Biochemist: The target is an ACT domain protein from Clostridium, possibly just one domain of it.

Target sequence: MTNFDNMMNNMCCNFDDRIEDMCCNFDDTMDDMCCRHSDMDDDCPNHDNCNRSNFRTTIRTEFIIKASPQTICNVLQELCGQEVRIDGYSIQSICDGCSVFRFVVGDSDCQSITDIQLARSILCDLSIQYLEDAIIKVTSRDRSSLELAKLYCALQRKSHVNASYPARTCGLYFQADPIEDALNALKGGICQ

Starting minibinder, 63 residues: MLKLYPNDNGENFSEEELKKARELYSKASELKDKAGSEEEYEEFKKVKSIYKKFVFKTLLGLQ

Modelled complex:
Amino acid sequence: MTNFDNMMNNMCCNFDDRIEDMCCNFDDTMDDMCCRHSDMDDDCPNHDNCNRSNFRTTIRTEFIIKASPQTICNVLQELCGQEVRIDGYSIQSICDGCSVFRFVVGDSDCQSITDIQLARSILCDLSIQYLEDAIIKVTSRDRSSLELAKLYCALQRKSHVNASYPARTCGLYFQADPIEDALNALKGGICQ
Amino acid sequence: MLKLYPNDNGENFSEEELKKARELYSKASELKDKAGSEEEYEEFKKVKSIYKKFVFKTLLGLQ
């Protein structure tokens, strides 16, 4: 258990409050969908075999950074120190000495605003430029495994998949664009 | 939408690149707020894709 002073120190840096003119054009007035709203997984009781899926989709926040291996290591160490869990990640080498590190924080099917705010604070404290984007988490409604081939093929037909990686809490992440078309492809195309 | 959070060290992205990203973001956001028809919403989706491609290919250096 961190003491009160450590908690205050962990929440000291908030660049959003202090350097708003550098970030105001990219504010976070956003359309993140949160599974804490009861309206999201399309659990419709009126169902047929083609209108019913074995899986559920939710929208999560993906953090994306371009960084050296040492910087990625520092981020991982700070996330661990703040007990922020990573539910999914990808590290892709793109040049000598740099990689793209994608990650989703949390350890449940619901996105935690506390984990998101801690991740933002860590990146801010390390002076790292970062991106947030919406990413699709696909989970199985039953204990059956998700079929990657069916999911990817349905997605690539209607969208462009920029990244995919497993979720630690069971499931698959798909970063797809346009995300609206990707979601529609998953709702309608899997029965085929 | 893809959100960019630049920090003050100044080395990761040039001001020209950031300005272009902000312009594309603003255009996509305006189209989203004003879209009332399917054609207008499709235009929003196209501009949002252009913005995301710019960020991934140019700012991040991805293929």

What is the site like?

Structural biologist: It consists mostly of strands, with adjoining loops and a little helix. All structures and binding effects here are computed estimates, untested by experiment.

Biochemist: The starting binder is the current lead. What are Y to G at position 25 and K to E at position 52 likely to do to binding?

Structural biologist: Likely diminish it. Neither design docks convincingly, so contacts offer no explanation. Glycine may destabilize the binder's first helix, while position 52 reverses a charge in its second.

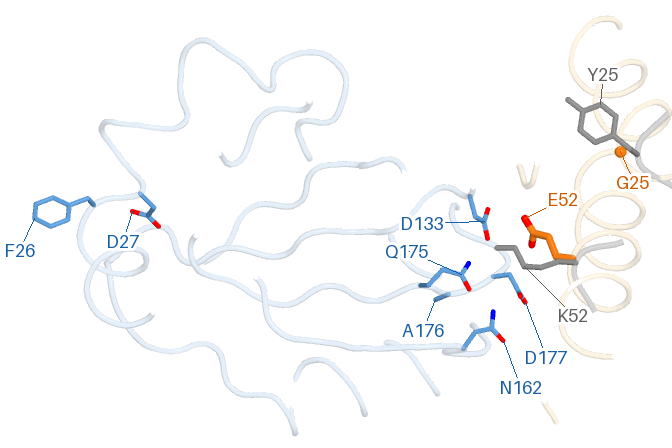
Replacements at 25 and 52 with target F26, D133 and D177; old side chains are gray, new ones orange and target residues blue. Only one of the repeated predictions is pictured each time, with dashes for its possible hydrogen bonds; the text goes by what most predictions agree on, which may be fewer bonds.

Biochemist: Do Y to F at position 25 and Y to H at position 51 give the target a stronger partner?

Structural biologist: No, a roughly equivalent one, by prediction. Both helix positions keep a ring, and the binder's placement stays uncertain. The starting design remains the current lead.

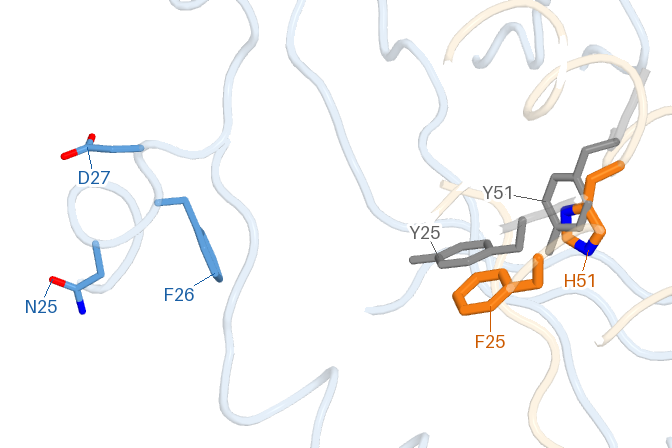
Replacements at 25 and 51 with target N25, F26 and D27.

Biochemist: Characterise the outcome of L to I at position 2 and F to Y at position 56.

Structural biologist: Improved predicted binding, and a defined pose emerges. The binder's loop residue I2 rests against target L131 and D133. Its Y56, in the second helix, lies against target R102 and N162 and hydrogen-bonds to R102, which phenylalanine's side chain cannot do. Either replacement may contribute, and this candidate becomes the current lead.

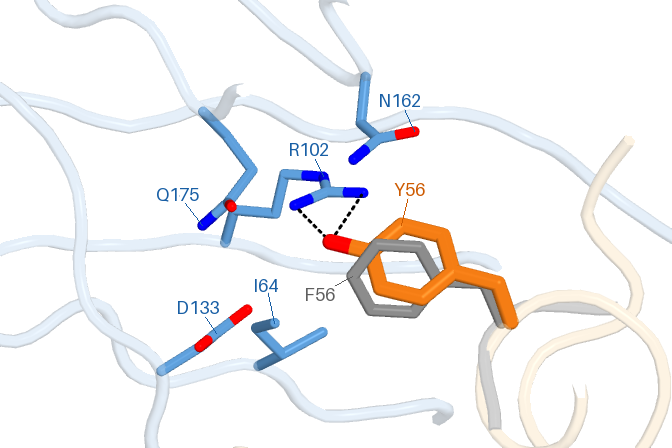
F to Y at position 56 with target R102 and N162.

Biochemist: Is binding gained or reduced with P to R at position 6 and L to H at position 60?

Structural biologist: Greatly reduced in the model, with no reliable pose left. In the current lead, loop residue P6 grazes target Q129, and helical L60 nestles against target I64 and L131. Polar histidine probably suits that greasy patch poorly, though losing proline's rigidity could also matter.

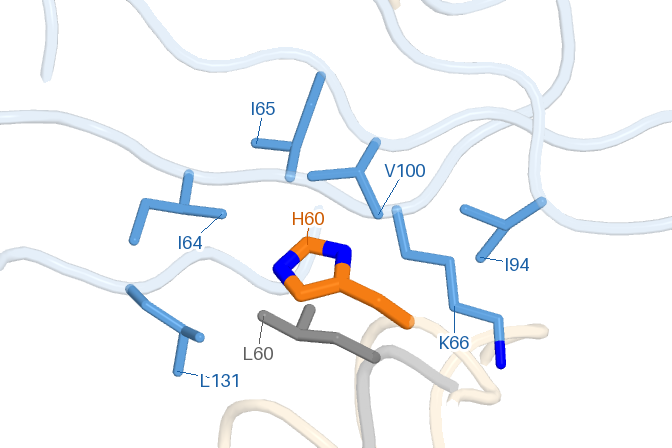
L to H at position 60 with target I64 and L131.

Biochemist: Is the candidate with K to E at position 32 and Y to R at position 56 worse at binding?

Structural biologist: Yes, it is predicted to be worse, and its docking becomes uncertain. The binder's K32, in the first helix, has no lasting contact to lose. Position 56 is the likelier cause, as it trades a well-placed ring for a positive charge beside target R102.

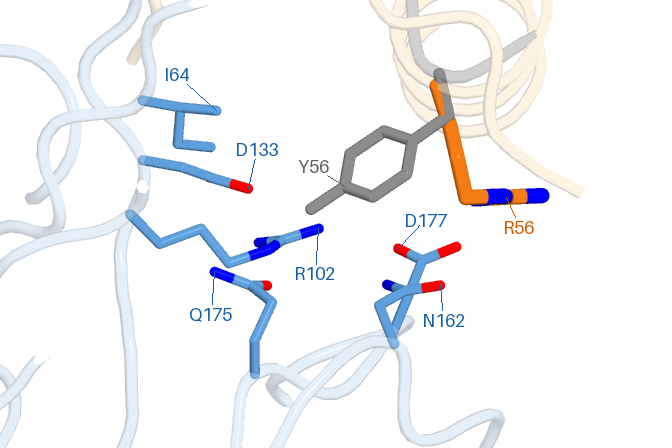
Y to R at position 56 with target R102 and N162.

Biochemist: Do N to Q at position 12 and T to N at position 58 leave binding intact?

Structural biologist: Yes, and they are expected to improve it. Like the asparagine before it, the binder's Q12 leans on target Q129, but it adds a hydrogen bond through its backbone. Binder P6 also bonds to target Q129, and binder Y5 to target E132, suggesting a better-seated loop. Helix position 58 makes no sustained contact either way. This becomes the current lead.

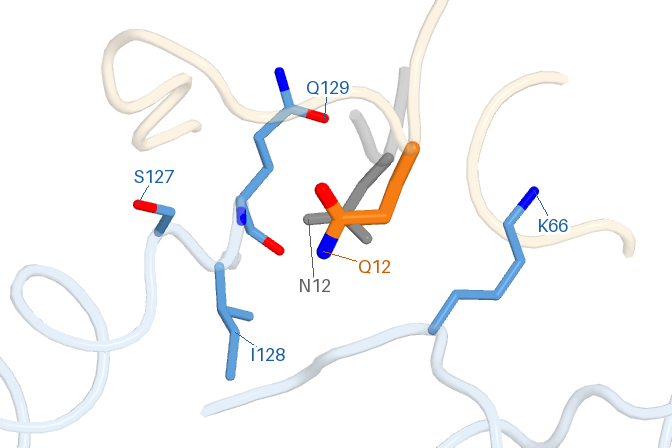
N to Q at position 12 with target K66 and Q129.

Biochemist: What are M to Y at position 1 and G to R at position 10 likely to do?

Structural biologist: Likely diminish binding. The binder's tip loses its light contact with target E132 and D133. Its G10 backbone bonds to target Q129, whereas R10 reaches target D96 in a different pose. The loop may need glycine's flexibility.

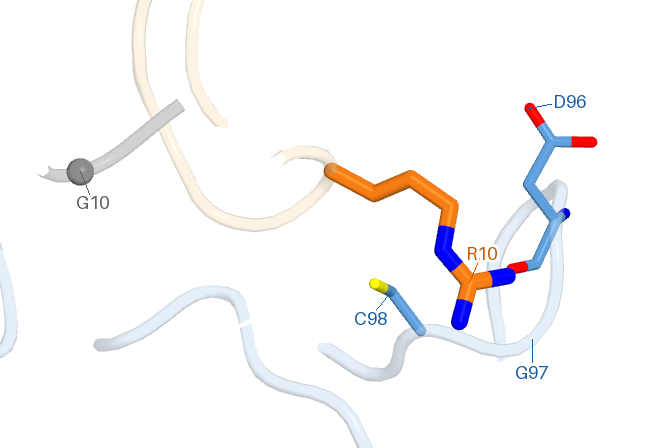
G to R at position 10 with target D96.

Biochemist: Do K to L at position 3 and Y to R at position 5 make a stronger partner?

Structural biologist: No, the model finds an equivalent one. These binder strand residues keep their backbone pairing with target E132 and Y130, which needs no particular side chain. Binder R5 forms a salt bridge with target E132 but sits near positive target R120, perhaps cancelling the benefit.

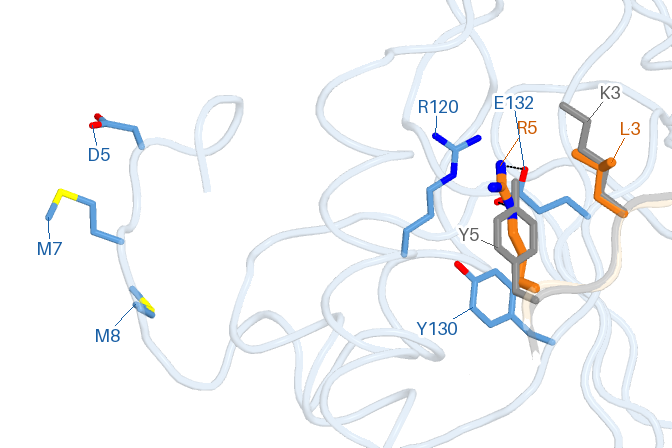
Replacements at 3 and 5 with target R120, Y130 and E132.

Biochemist: Characterise the outcome of Y to F at position 5 and S to L at position 26.

Structural biologist: Essentially unchanged predicted binding. Without the hydroxyl, binder F5 loses the hydrogen bond to target E132, but keeps its strand pairing and meets target M11. Binder L26 newly touches target F4, while binder N7 lets go of target I128. Gains and losses seem to balance, and the current lead stays.

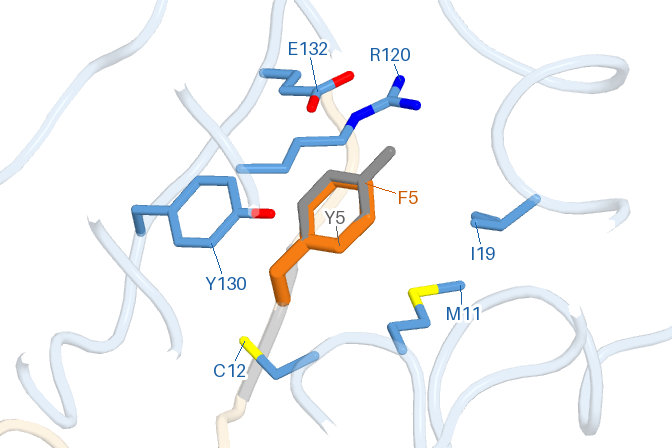
Y to F at position 5 with target M11, Y130 and E132.

Biochemist: Is binding gained or reduced with S to I at position 26 and L to I at position 60?

Structural biologist: Reduced, as modelled. Neither residue at 26 engages the target. Binder I60 keeps target L131 but exchanges target I64 for K66, and the shifted pose loses backbone bonds to target Q129. Isoleucine branches closer to the backbone than leucine, so shape may matter alongside greasiness.

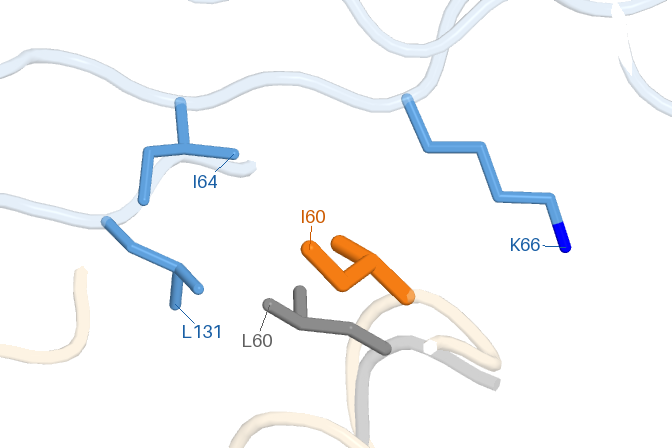
L to I at position 60 with target I64, K66 and L131.

Biochemist: Is the candidate with Q to N at position 12 and Y to H at position 56 a worse binder?

Structural biologist: Yes, worse by prediction. Binder N12 loses hold of target Q129. Binder H56 still hydrogen-bonds to target R102, but the smaller ring no longer lies against it. The pose also moves, breaking binder K52's salt bridge with target D177, so no single cause stands out.

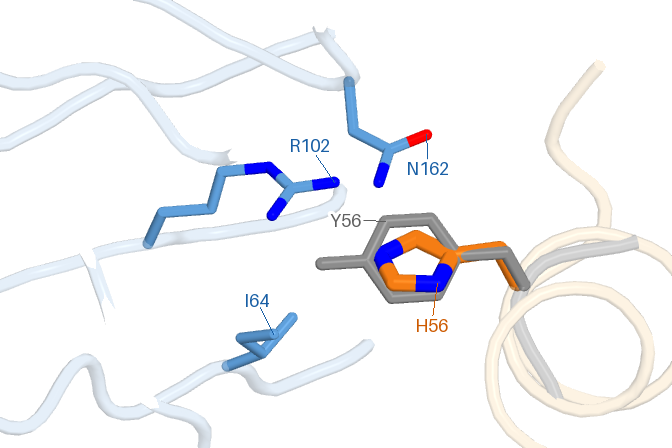
Y to H at position 56 with target R102 and N162.

Biochemist: Do E to M at position 11 and Q to N at position 12 leave binding intact?

Structural biologist: No, they are predicted to impair it. Loop position 11 only skims target Q129 either way, while binder N12 gives up the backbone bond to it. New helix contacts with target E180 apparently don't compensate. Both candidates restoring asparagine fare worse, which points to glutamine at 12, though neither isolates it.

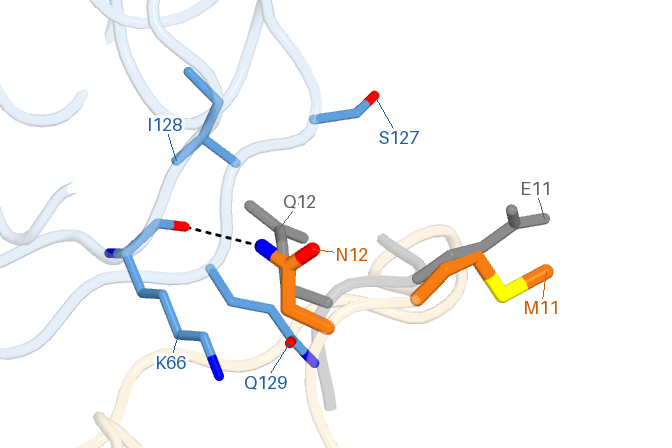
Replacements at 11 and 12 with target K66 and Q129.

Biochemist: What are K to I at position 45 and K to R at position 48 likely to do?

Structural biologist: Likely enhance binding. In the binder's second helix, K45 has no stable contact, whereas I45 settles against target P178 and E180, and R48 preserves the salt bridge to that glutamate. As the pose shifts, binder Y41 and S49 hydrogen-bond to target E180 and D177, respectively. A better-anchored helix plausibly outweighs some lost loop contacts, and this becomes the current lead.

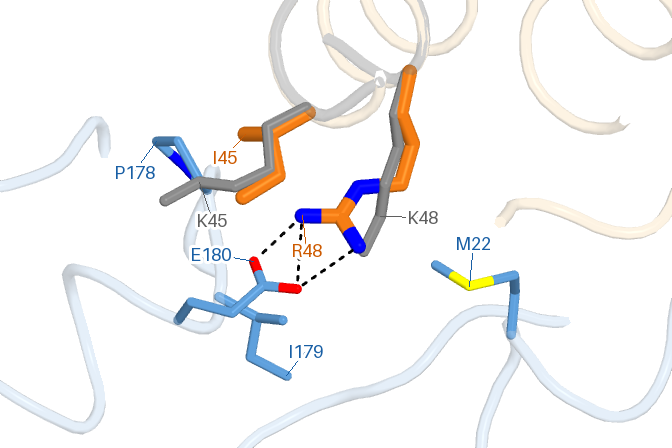
Replacements at 45 and 48 with target P178 and E180.

Biochemist: Do N to E at position 9 and E to D at position 11 give a stronger partner?

Structural biologist: No, an equivalent one in the calculations. Binder E9 adds a hydrogen bond to target S127, and position 11 still just brushes target Q129. A loop's new bond may merely replace one to water. Neither replacement is kept.

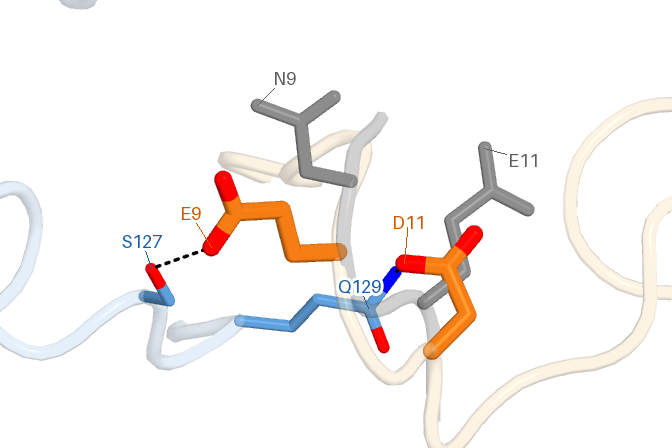
Replacements at 9 and 11 with target S127 and Q129.

Biochemist: Characterise the outcome of N to D at position 7 and F to Y at position 13.

Structural biologist: Greatly improved predicted binding, and both are kept. The local contacts don't explain it: binder D7 loses asparagine's bond to the target S127 backbone, and binder Y13 stays against target Q129 without phenylalanine's backbone bond. However, the pose shifts, and the binder gains backbone bonds from P6 and N9 to target Q129 and from I2 to target D133. The loop may simply sit better.

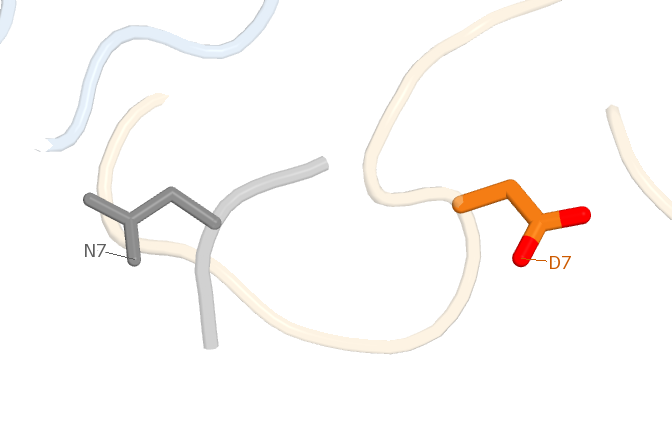
N to D at position 7, with no target residue close enough to draw.

Biochemist: Which design is best overall, and what does this target want?

Structural biologist: That last candidate, with a confidently modelled interface and far better predicted binding than the start.

Its sequence: MIKLYPDDNGEQYSEEELKKARELYSKASELKDKAGSEEEYEEFIKVRSIYKKFVYKNLLGLQ

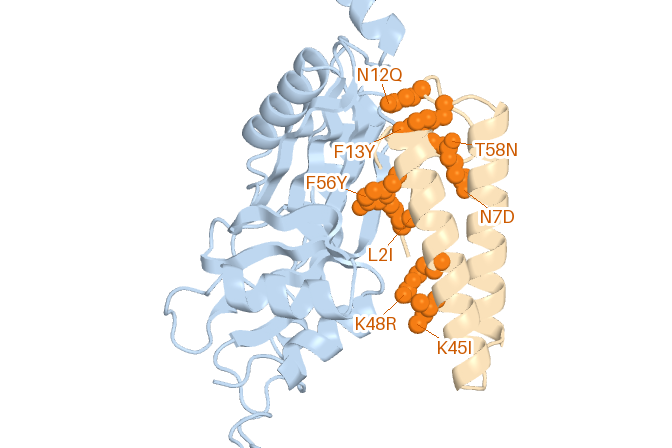
The whole final complex, with the target pale blue, the binder pale orange and changed side chains as orange spheres.

Structural biologist: The predictions favor a binder strand whose positions 3 and 5 pair with target E132 and Y130, with some freedom in their side chains, and hydrophobic residues at 2 and 4 against target L131. The following loop should offer its backbone to target Q129, and does best with G10, Q12 and the pair D7 and Y13.

Along the binder's second helix, they favor tyrosine at 41, isoleucine at 45 and a positive residue at 48 around target E180. Binder S49 and K52 supply polar partners for target D177 and D133. Tyrosine suits 56, beside target R102, and leucine suits 60, against target I64 and L131.

With the caveat that every replacement comes paired with another, the predictions argue against arginine or histidine at 56, histidine or isoleucine at 60, arginine at 10 and asparagine at 12.